The surface we are looking at lies on a cytidylyltransferase from Kyanoviridae. It is a mostly helical patch of aromatic and aliphatic side chains, bordered by charged and polar ones, and it was covered by a minibinder of 68 residues.

Here is the target: MKRVVFTWGRFNPPTIGHKKLLDNTARIARYWGGDFFIYATQTHKKPKDPLKFERKVEWMRQMFPEYANNIIYDPNVNTFIVLLQKLQVEYDEVIWVAGSDRVPKYKEILENYNGKEFYYHTYHCVSAGTRDPDAEGAAGMSASKMRDAAKDIRTKDFEKGIPNSLSSKKKMQLMKEVRNGMGLP

And here is the starting binder: SLDKKDVKEFKKLLSEEEDEADALILAPKLAKGYAKRKGGKSKKEQKKLEKEMHRVLFNFVQKKFKNQ

In silico complex, binder last:
């Protein structure tokens, strides 16, 4: 009986709000005992998906060095259905950790599709204890607020949303890359 | 066999969903409603139609979101 714990998000760009999500996902994985993975979506549509997948994963690994080995780069896993189908090959139990506002939908997905599109003996979706940091209008620092700050060249606001694992120089490099990915100078 | 006009309409509704989860929640609801309308009094026919329609709609949703 093998257990996997995972989270799924846009991370475009990754933020200090995502750090909370990852810390809580890791805590849940330690509590239950299981492998722990972090997957990001792969869409790259301007202006809401400014970082392309490969660059986004590289920024995530630099920003969250404690999780660098848990952040998965796999171009074939471009939907969470494909992810669940990939993980079922090795794991009998899955725990999907998500922001509180996403949990009802992901529970419904697991209920509707387990036994049809993927097969787990045991499946759960549990709250990370906070709202999804990718959601529009989320309290605290969200990815959409980061994109807005980058758009408006609000440097101090942008820096506040990035963990101090990145130097100020790296925070500014990220801001420039986000602006470039949005089609801005 | 499945009604081609209904399939086209359901694919249009699903294509309007921007979120993978929302589309995957809507698809089985559309399939169940379809089966109740088209399956008559037969529980077996209703389940058959529901499974067939849901398969078509699920494949459409997966193709859409794999290509984003």
């Amino acid at each position: 009986m093998k257990r996997v714990v995972f989270t799924w998000g846009r991370f475009n760009p990754p933020t200090i709000g995502h750090k909370k999500l990852l810390d809580n996902t890791a805590r849940i994985a330690r509590y239950w005992g299981g492998d722990f993975f972090i997957y990001a979506t792969q869409t790259h549509k301007k202006p809401k998906d400014p970082l392309k997948f490969e660059r986004k994963v590289e920024w995530m690994r630099q920003m969250f060095p404690e999780y660098a080995n848990n952040i998965i780069y796999d171009p074939n896993v471009n939907t969470f259905i494909v992810l669940l189908q990939k993980l079922q090959v090795e794991y009998d139990e899955v725990i999907w950790v998500a922001g509180s506002d996403r949990v009802p939908k992901y529970k419904e997905i697991l209920e509707n599709y387990n036994g049809k599109e993927f097969y787990y003996h045991t499946y759960h979706c549990v709250s990370a204890g906070t709202r999804d940091p990718d959601a529009e209008g989320a309290a605290g620092m969200s990815a959409s607020k980061m994109r807005d700050a980058a758009k408006d060249i609000r440097t101090k606001d942008f820096e506040k949303g990035i963990p101090n694992s990145l130097s100020s120089k790296k925070k500014m490099q990220l801001m420039k890359e986000v602006r470039n990915g949005m089609g801005l100078p | 066999s499945l009604d081609k006009k209904d399939v086209k309409e359901f694919k249009k509704l699903l294509s309007e969903e921007e979120d993978e989860a929302d589309a995957l929640i809507l698809a089985p609801k559309l399939a169940k409603g379809y089966a109740k309308r088209k399956g008559g009094k037969s529980k077996k026919e209703q389940k058959k139609l529901e499974k067939e329609m849901h398969r078509v709609l699920f494949n459409f949703v997966q193709k859409k979101f794999k290509n984003q």

Every structure and every shift in binding was computed, and none was measured.

At the start, the binder's second helix laid Ala21, Leu24 and Ile25 across a surface including target Phe80, Ile81, Tyr106, Ile109 and Tyr113, while binder Asp22 paired with target Lys105. The third helix set Phe58 against target Ile81, Tyr113 and Glu117, with polar contacts on either side.

## Variant 1

The bottom line on Ile25→Leu + Lys29→Tyr + Arg55→Leu + Phe65→His was far poorer predicted binding. Binder Leu25 kept the isoleucine's contacts, and positions 29 and 65 stayed marginal. But Leu55 gave up the salt bridge to target Glu117, and binder Asp19 lost its own to target Arg102. Those missing charge pairs may explain the drop.

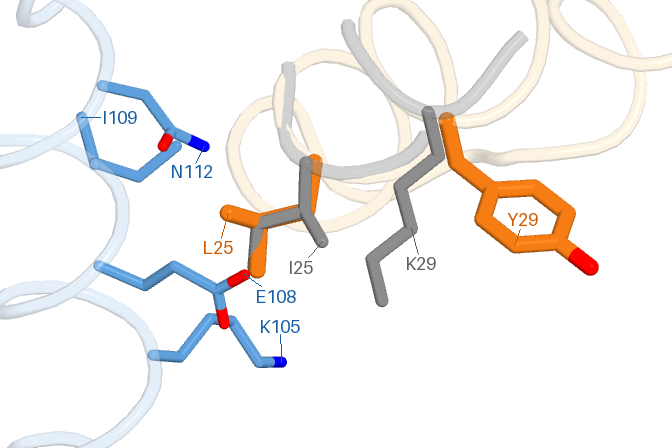
Ile25→Leu + Lys29→Tyr, old side chains gray and new ones orange, with target Lys105, Glu108 and Ile109 in blue. Throughout, dashed lines are the polar contacts of just the one model drawn; the discussion ignores those that don't recur across predictions.

## Variant 2

Following Lys51→Asp + Arg55→Lys + Gln62→Leu + Lys66→Gln, the binder was predicted to hold the target more tightly. All four edits sat on the third helix. Leu62 gave up a hydrogen bond to target Thr79 but stayed against target Ile81, plausibly a better match for a nonpolar side chain. Binder Gln66 reached target Val82, and Lys55 preserved the salt bridge to target Glu117. Asp51 brought a negative charge near target Lys116. This became the best design so far.

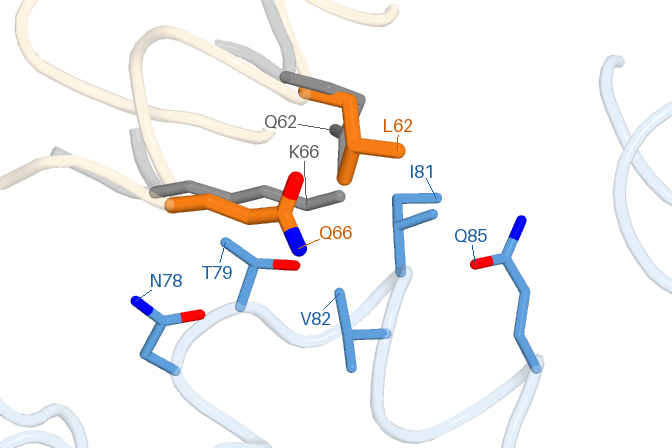
Gln62→Leu + Lys66→Gln, with target Asn78, Thr79, Ile81 and Val82.

## Variant 3

After Pro28→Ala + Val56→Ala + Leu62→Met, the modelled complex was about equally stable. Binder Ala28 settled against target Asn112, Met62 touched target Thr79 as well as Ile81, and position 56 stayed out of contact. Binder Asp19 lost a salt bridge to target Lys105, so gains and losses may have cancelled. The edits were not kept.

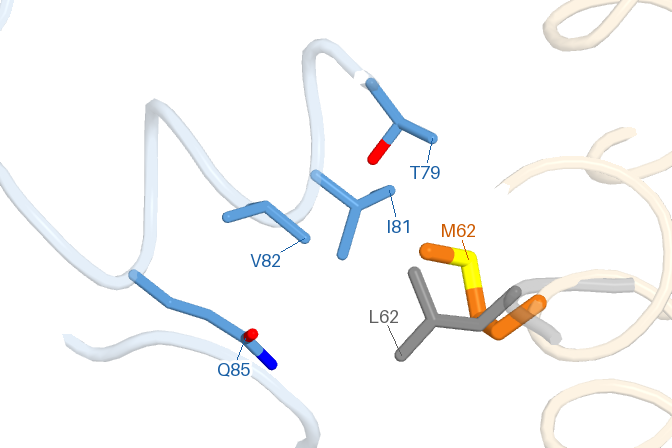
Leu62→Met, beside target Thr79 and Ile81.

## Variant 4

The predicted effect of Ile25→Glu + Asp51→Lys + Phe58→Lys on binding, judged against the best design so far, was a reduction. Binder Glu25 paired with target Lys105, and Lys58 took over from binder Lys55 in pairing with target Glu117. However, position 58 no longer touched target Ile81, nor position 51 target Lys116. The new salt bridges apparently did not repay these losses.

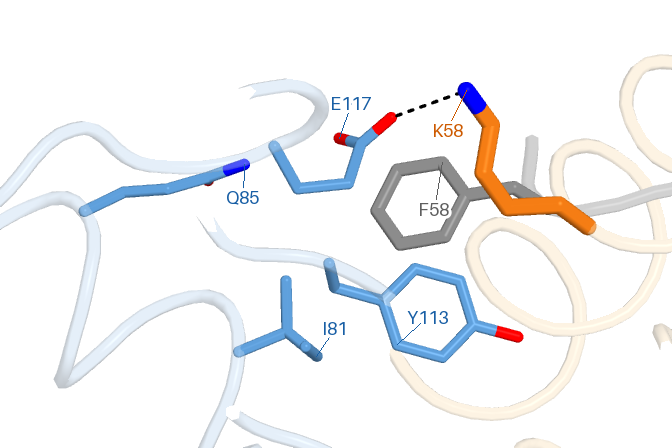
Phe58→Lys, with target Ile81, Tyr113 and Glu117.

## Variant 5

For Ala21→Trp + Leu24→Arg + Pro28→Leu + Gln66→Thr, the verdict was much weaker predicted binding. The binder could not be placed reliably, leaving its new contacts unknown. Its Ala21 and Leu24 had both rested against target Phe80, where a bulky ring and a charge were probably hard to accommodate.

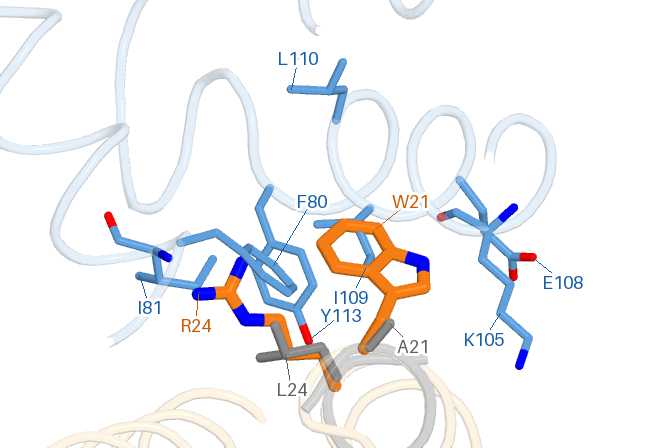
Ala21→Trp + Leu24→Arg, laid onto the earlier design's placement near target Phe80, Ile109 and Tyr113.

## Variant 6

With Asp3→Ser + Pro28→Ala + His54→Met, the binder was expected to bind more tightly. Its Met54 gave up histidine's hydrogen bond to target Tyr113 but lay against both that ring and target Lys116. Binder Ala28 met target Asn112, while Ser3 made no lasting contact. Ala28 had already appeared in a neutral variant, which points toward the flexible, nonpolar methionine, although nothing isolated it. All three edits were carried forward into the new best design so far.

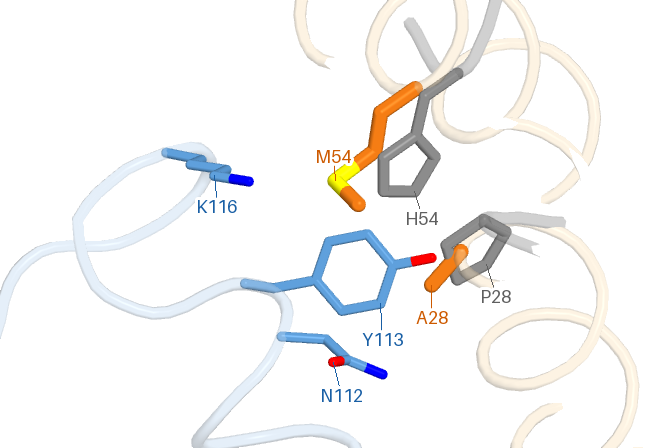
Pro28→Ala + His54→Met, with target Asn112, Tyr113 and Lys116.

## Variant 7

Following Asp22→Lys + Ile25→Arg + Phe58→Thr + Gln68→Ser, the computed complex was far less stable. No trustworthy arrangement emerged. Binder positions 22 and 25 had both contacted target Lys105, so positive charges there may have been repelled, and threonine offered much less surface than the ring at 58.

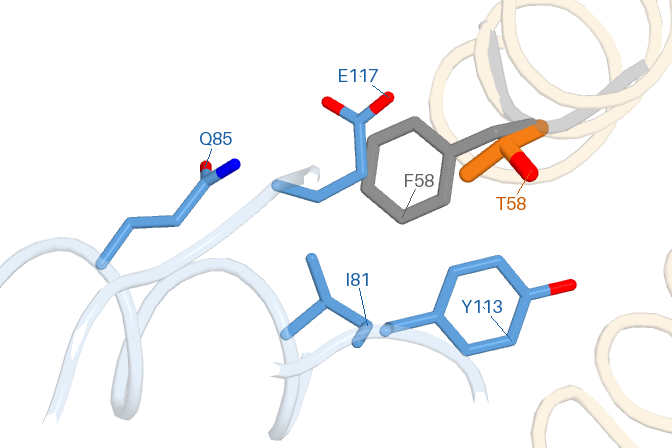
Phe58→Thr, superimposed on the earlier complex beside target Ile81, Tyr113 and Glu117.

## Variant 8

Against the best design so far, Glu20→Phe + Ala21→Ile + Asp22→Tyr + Lys55→His brought a large reduction in predicted binding. The binder moved to another site, with Phe20 against target Ile28 and Val126, and Ile21 against target Asn24, Ile28 and Ala128. Losing the hydrogen bond to target Thr79 and the salt bridges to target Lys105 and Glu117 may have removed what located it.

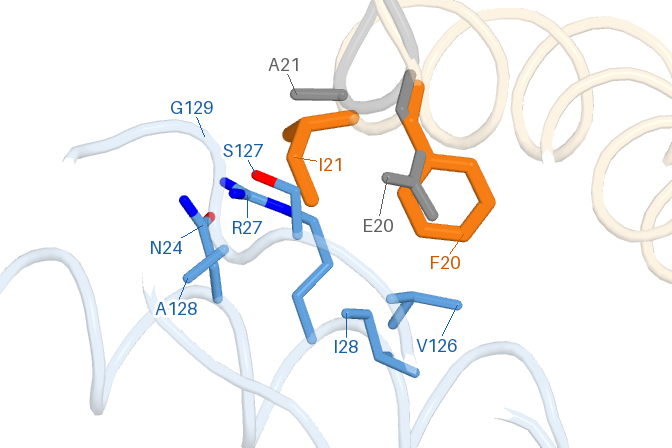
Glu20→Phe + Ala21→Ile, with the old binder laid onto the new placement near target Asn24, Ile28 and Val126.

## Variant 9

The upshot of Ile25→Asp + Glu50→Trp + Lys55→Tyr + Phe58→Ile was far poorer predicted binding. Where the binder sat was uncertain. Its Tyr55 could not replace lysine's charge beside target Glu117, and Asp25 may have been repelled by target Glu108. The ring at binder position 58 was gone too.

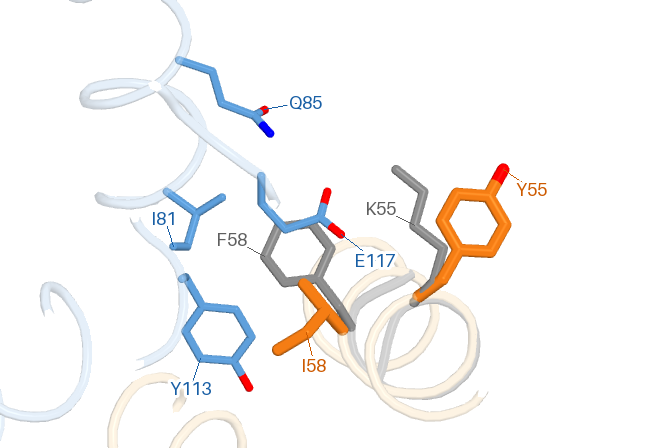
Lys55→Tyr + Phe58→Ile, overlaid on the earlier complex with target Ile81, Tyr113 and Glu117.

## Variant 10

After Glu20→Trp + Ala21→Phe + Phe58→Tyr, the binder was predicted to bind much less tightly. There was no dependable structure to inspect. Binder Glu20 and Ala21 had fitted against target Phe80, and two large rings probably crowded that end of the second helix.

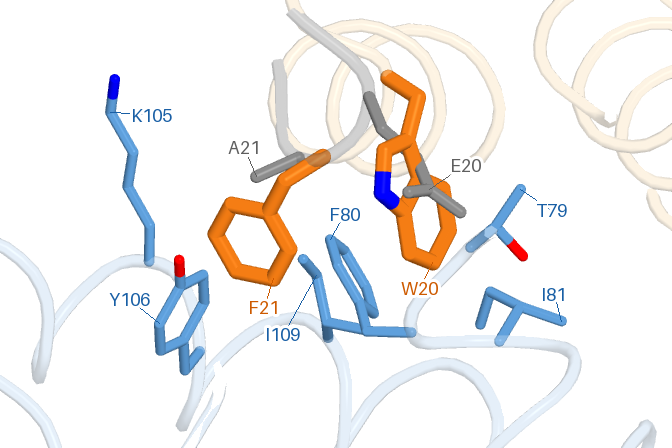
Glu20→Trp + Ala21→Phe, laid onto the earlier placement by target Thr79, Phe80 and Tyr106.

## Variant 11

With Phe58→Trp + Leu62→Val + Phe65→Gln, the modelled complex was much less stable. Binder Trp58 kept the old ring's partners, reached target Phe118 and hydrogen-bonded to target Glu117. Meanwhile the shorter Val62 only grazed target Ile81, Gln65 remained peripheral, and binder Glu20 lost its hydrogen bond to target Thr79. Extra contacts at one spot may have come at the expense of the fit elsewhere.

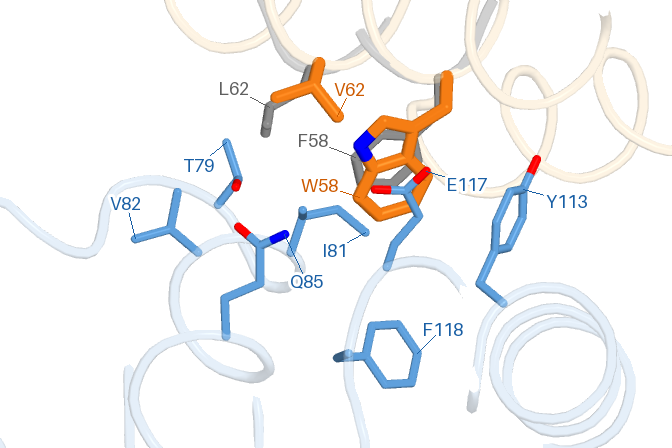
Phe58→Trp + Leu62→Val, with target Ile81, Tyr113, Glu117 and Phe118.

## Variant 12

The computed effect of Leu24→Pro + Met54→Ile + Phe65→Met was a steep fall in binding relative to the best design so far. The binder found no convincing position. Its Leu24 had touched target Phe80, Ile81, Ile109 and Tyr113, with a backbone hydrogen bond to that tyrosine. Proline, which is shorter and distorts helices, likely disrupted this arrangement.

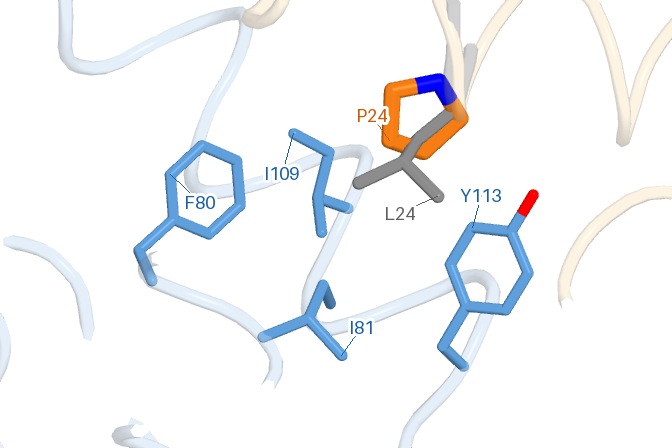
Leu24→Pro, superimposed on the earlier complex among target Phe80, Ile81, Ile109 and Tyr113.

## Variant 13

The bottom line on Leu24→Gln + Ala27→Asp + Phe58→Trp + Gln66→Leu was far weaker predicted binding. The contacts could not be read with confidence. Binder Gln24 would have put a polar amide into the target's hydrophobic cluster, with Asp27 adding a charge near target Tyr113. Both were presumably costly to withdraw from water.

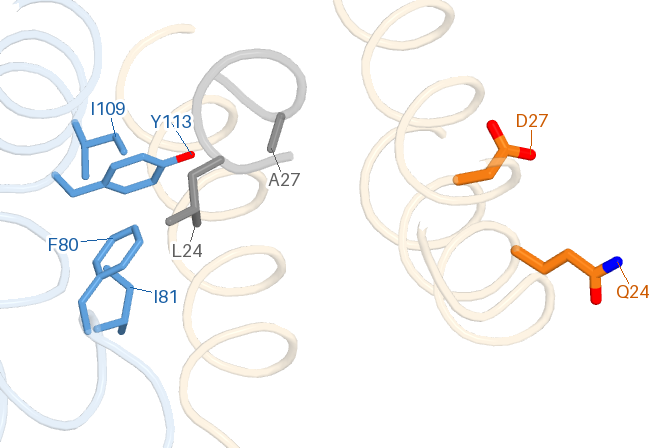
Leu24→Gln + Ala27→Asp, overlaid on the earlier complex with target Phe80, Ile81 and Tyr113.

## Variant 14

Following Ser3→Asp + Ser15→Glu + Met54→Leu, the binder was expected to bind about as tightly as the best design so far. Its positions 3 and 15 stayed off the interface. Leu54 lost touch with target Lys116 but still lay against target Tyr113, suggesting that another nonpolar side chain could serve here. These edits were not carried forward.

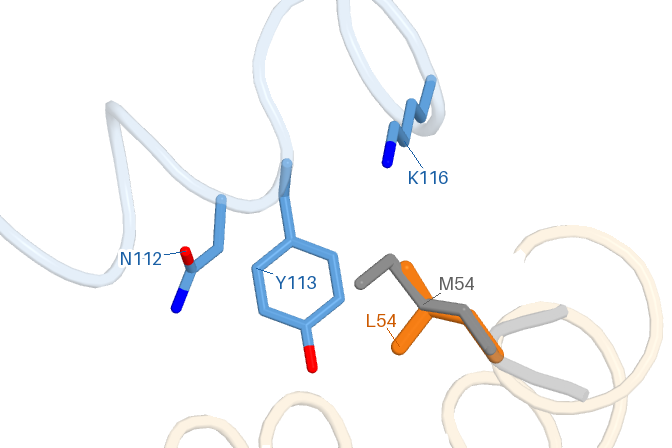
Met54→Leu, beside target Asn112, Tyr113 and Lys116.

## Variant 15

After Lys47→Arg + Phe58→Tyr + Leu62→Ile, the predicted complex was far less stable. Binder Tyr58 added a hydrogen bond to target Gln85, Ile62 still met target Ile81, and position 47 no longer held a positive charge close to target Lys116. Binder Glu20 lost its hydrogen bond to target Thr79, and binder Lys55 fitted less closely against target Glu117, but the contacts did not readily explain so large a drop.

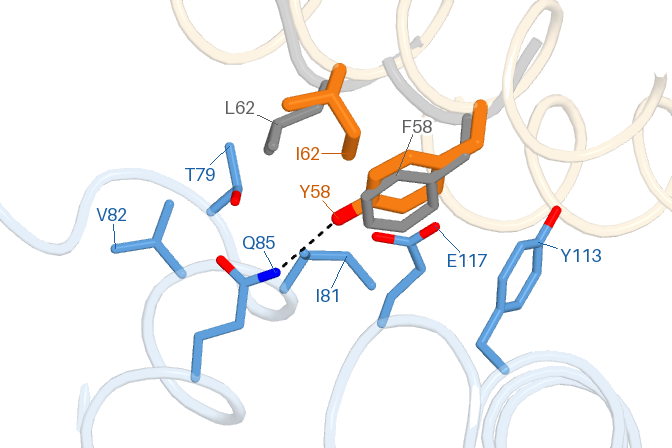
Phe58→Tyr + Leu62→Ile, with target Ile81, Gln85 and Tyr113.

## Variant 16

Judged against the best design so far, Asp22→Leu + Lys55→Arg + Phe58→Met greatly reduced predicted binding. Binder Leu22 could not pair with target Lys105, though binder Asp19 stepped in, and Met58 fell short of target Ile81. Arg55 lost hold of target Glu117, yet arginine had made that salt bridge in the starting binder, so the accompanying edits may have been responsible.

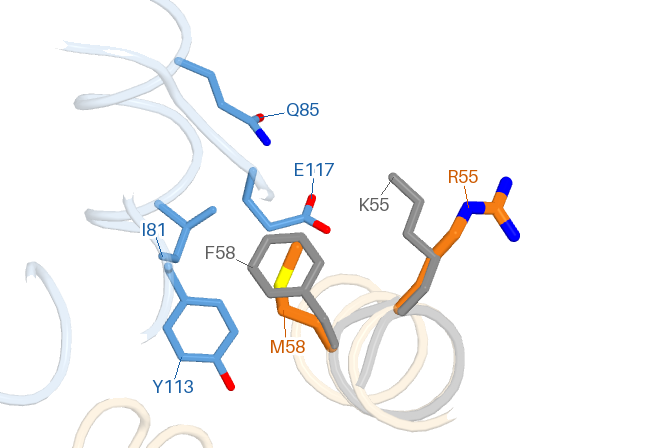
Lys55→Arg + Phe58→Met, near target Ile81, Tyr113 and Glu117.

## Variant 17

For Glu20→Leu + Ala21→Met + Leu62→Tyr, the result was much poorer predicted binding. The binder's placement was unresolved. Leucine at 20 had no side-chain group to hydrogen-bond with target Thr79, and the larger residues at 21 and 62 may have crowded target Phe80 and Ile81.

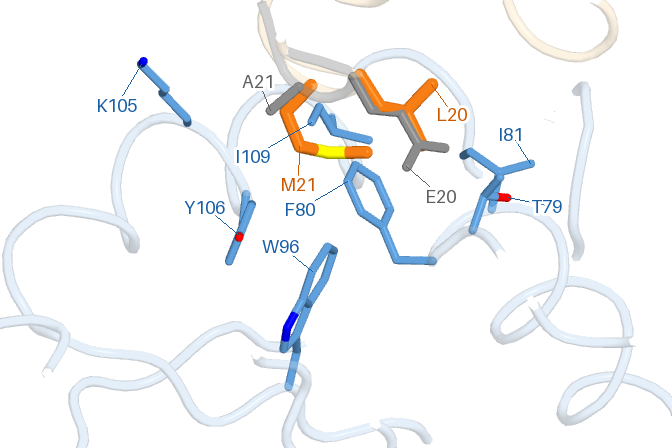
Glu20→Leu + Ala21→Met, laid onto the earlier placement by target Thr79, Phe80 and Tyr106.

## Variant 18

With Leu24→Tyr + Ala27→Met + Met54→Trp + Phe58→His, the binder was predicted to hold on far less tightly. Its Tyr24 kept leucine's partners, Met27 leaned on target Tyr113, and Trp54 added a hydrogen bond to target Glu117. But His58 lost target Ile81 and Tyr113, and binder Lys55 lost its salt bridge to target Glu117. Those losses seemed to outweigh the additions.

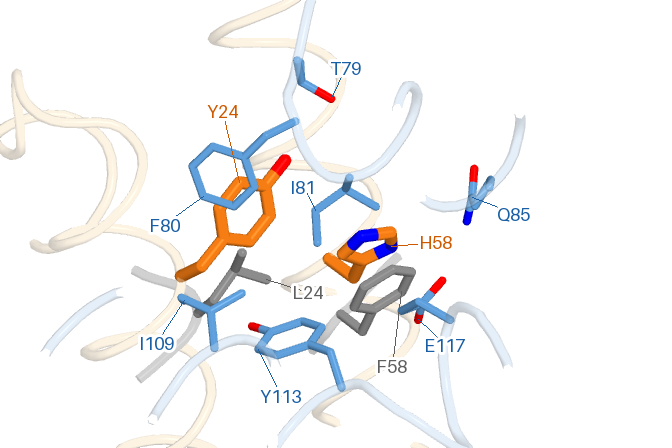
Leu24→Tyr + Phe58→His, with target Phe80, Ile81, Tyr113 and Glu117.

## What the predictions favored

The best design overall was variant 6, which improved on the start in predicted binding and carried Asp3→Ser + Pro28→Ala + Lys51→Asp + His54→Met + Arg55→Lys + Gln62→Leu + Lys66→Gln.

Here is its sequence: SLSKKDVKEFKKLLSEEEDEADALILAAKLAKGYAKRKGGKSKKEQKKLEDEMMKVLFNFVLKKFQNQ

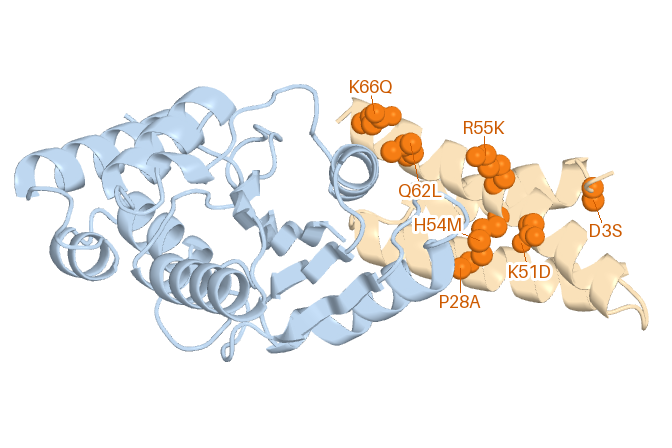
The whole final complex, target pale blue and binder pale orange, with side chains that differ from the start as orange spheres.

So what did this target want? Edits always came in groups, so each preference is an inference. At the centre, the predictions favored binder Leu24 and Phe58, both against target Ile81 and Tyr113, with a small Ala21 beside target Phe80 and Tyr106. Every variant that changed one of these fared worse. Around them, the predictions favored nonpolar side chains: Ile25 by target Lys105 and Glu108, methionine or leucine at 54 against target Tyr113, and leucine or methionine at 62 against target Ile81.

At the rim, they favored complementary polar partners: binder Glu20 for target Thr79, Asp22 for target Lys105, Lys55 for target Glu117, and Asp51, which in the final complex formed a salt bridge with target Lys116.

The things to avoid, on these predictions, were bulky hydrophobic replacements at binder positions 20 and 21, polar residues or proline at 24, losing the charges at 22 and 55, and replacing Phe58, even with another aromatic ring.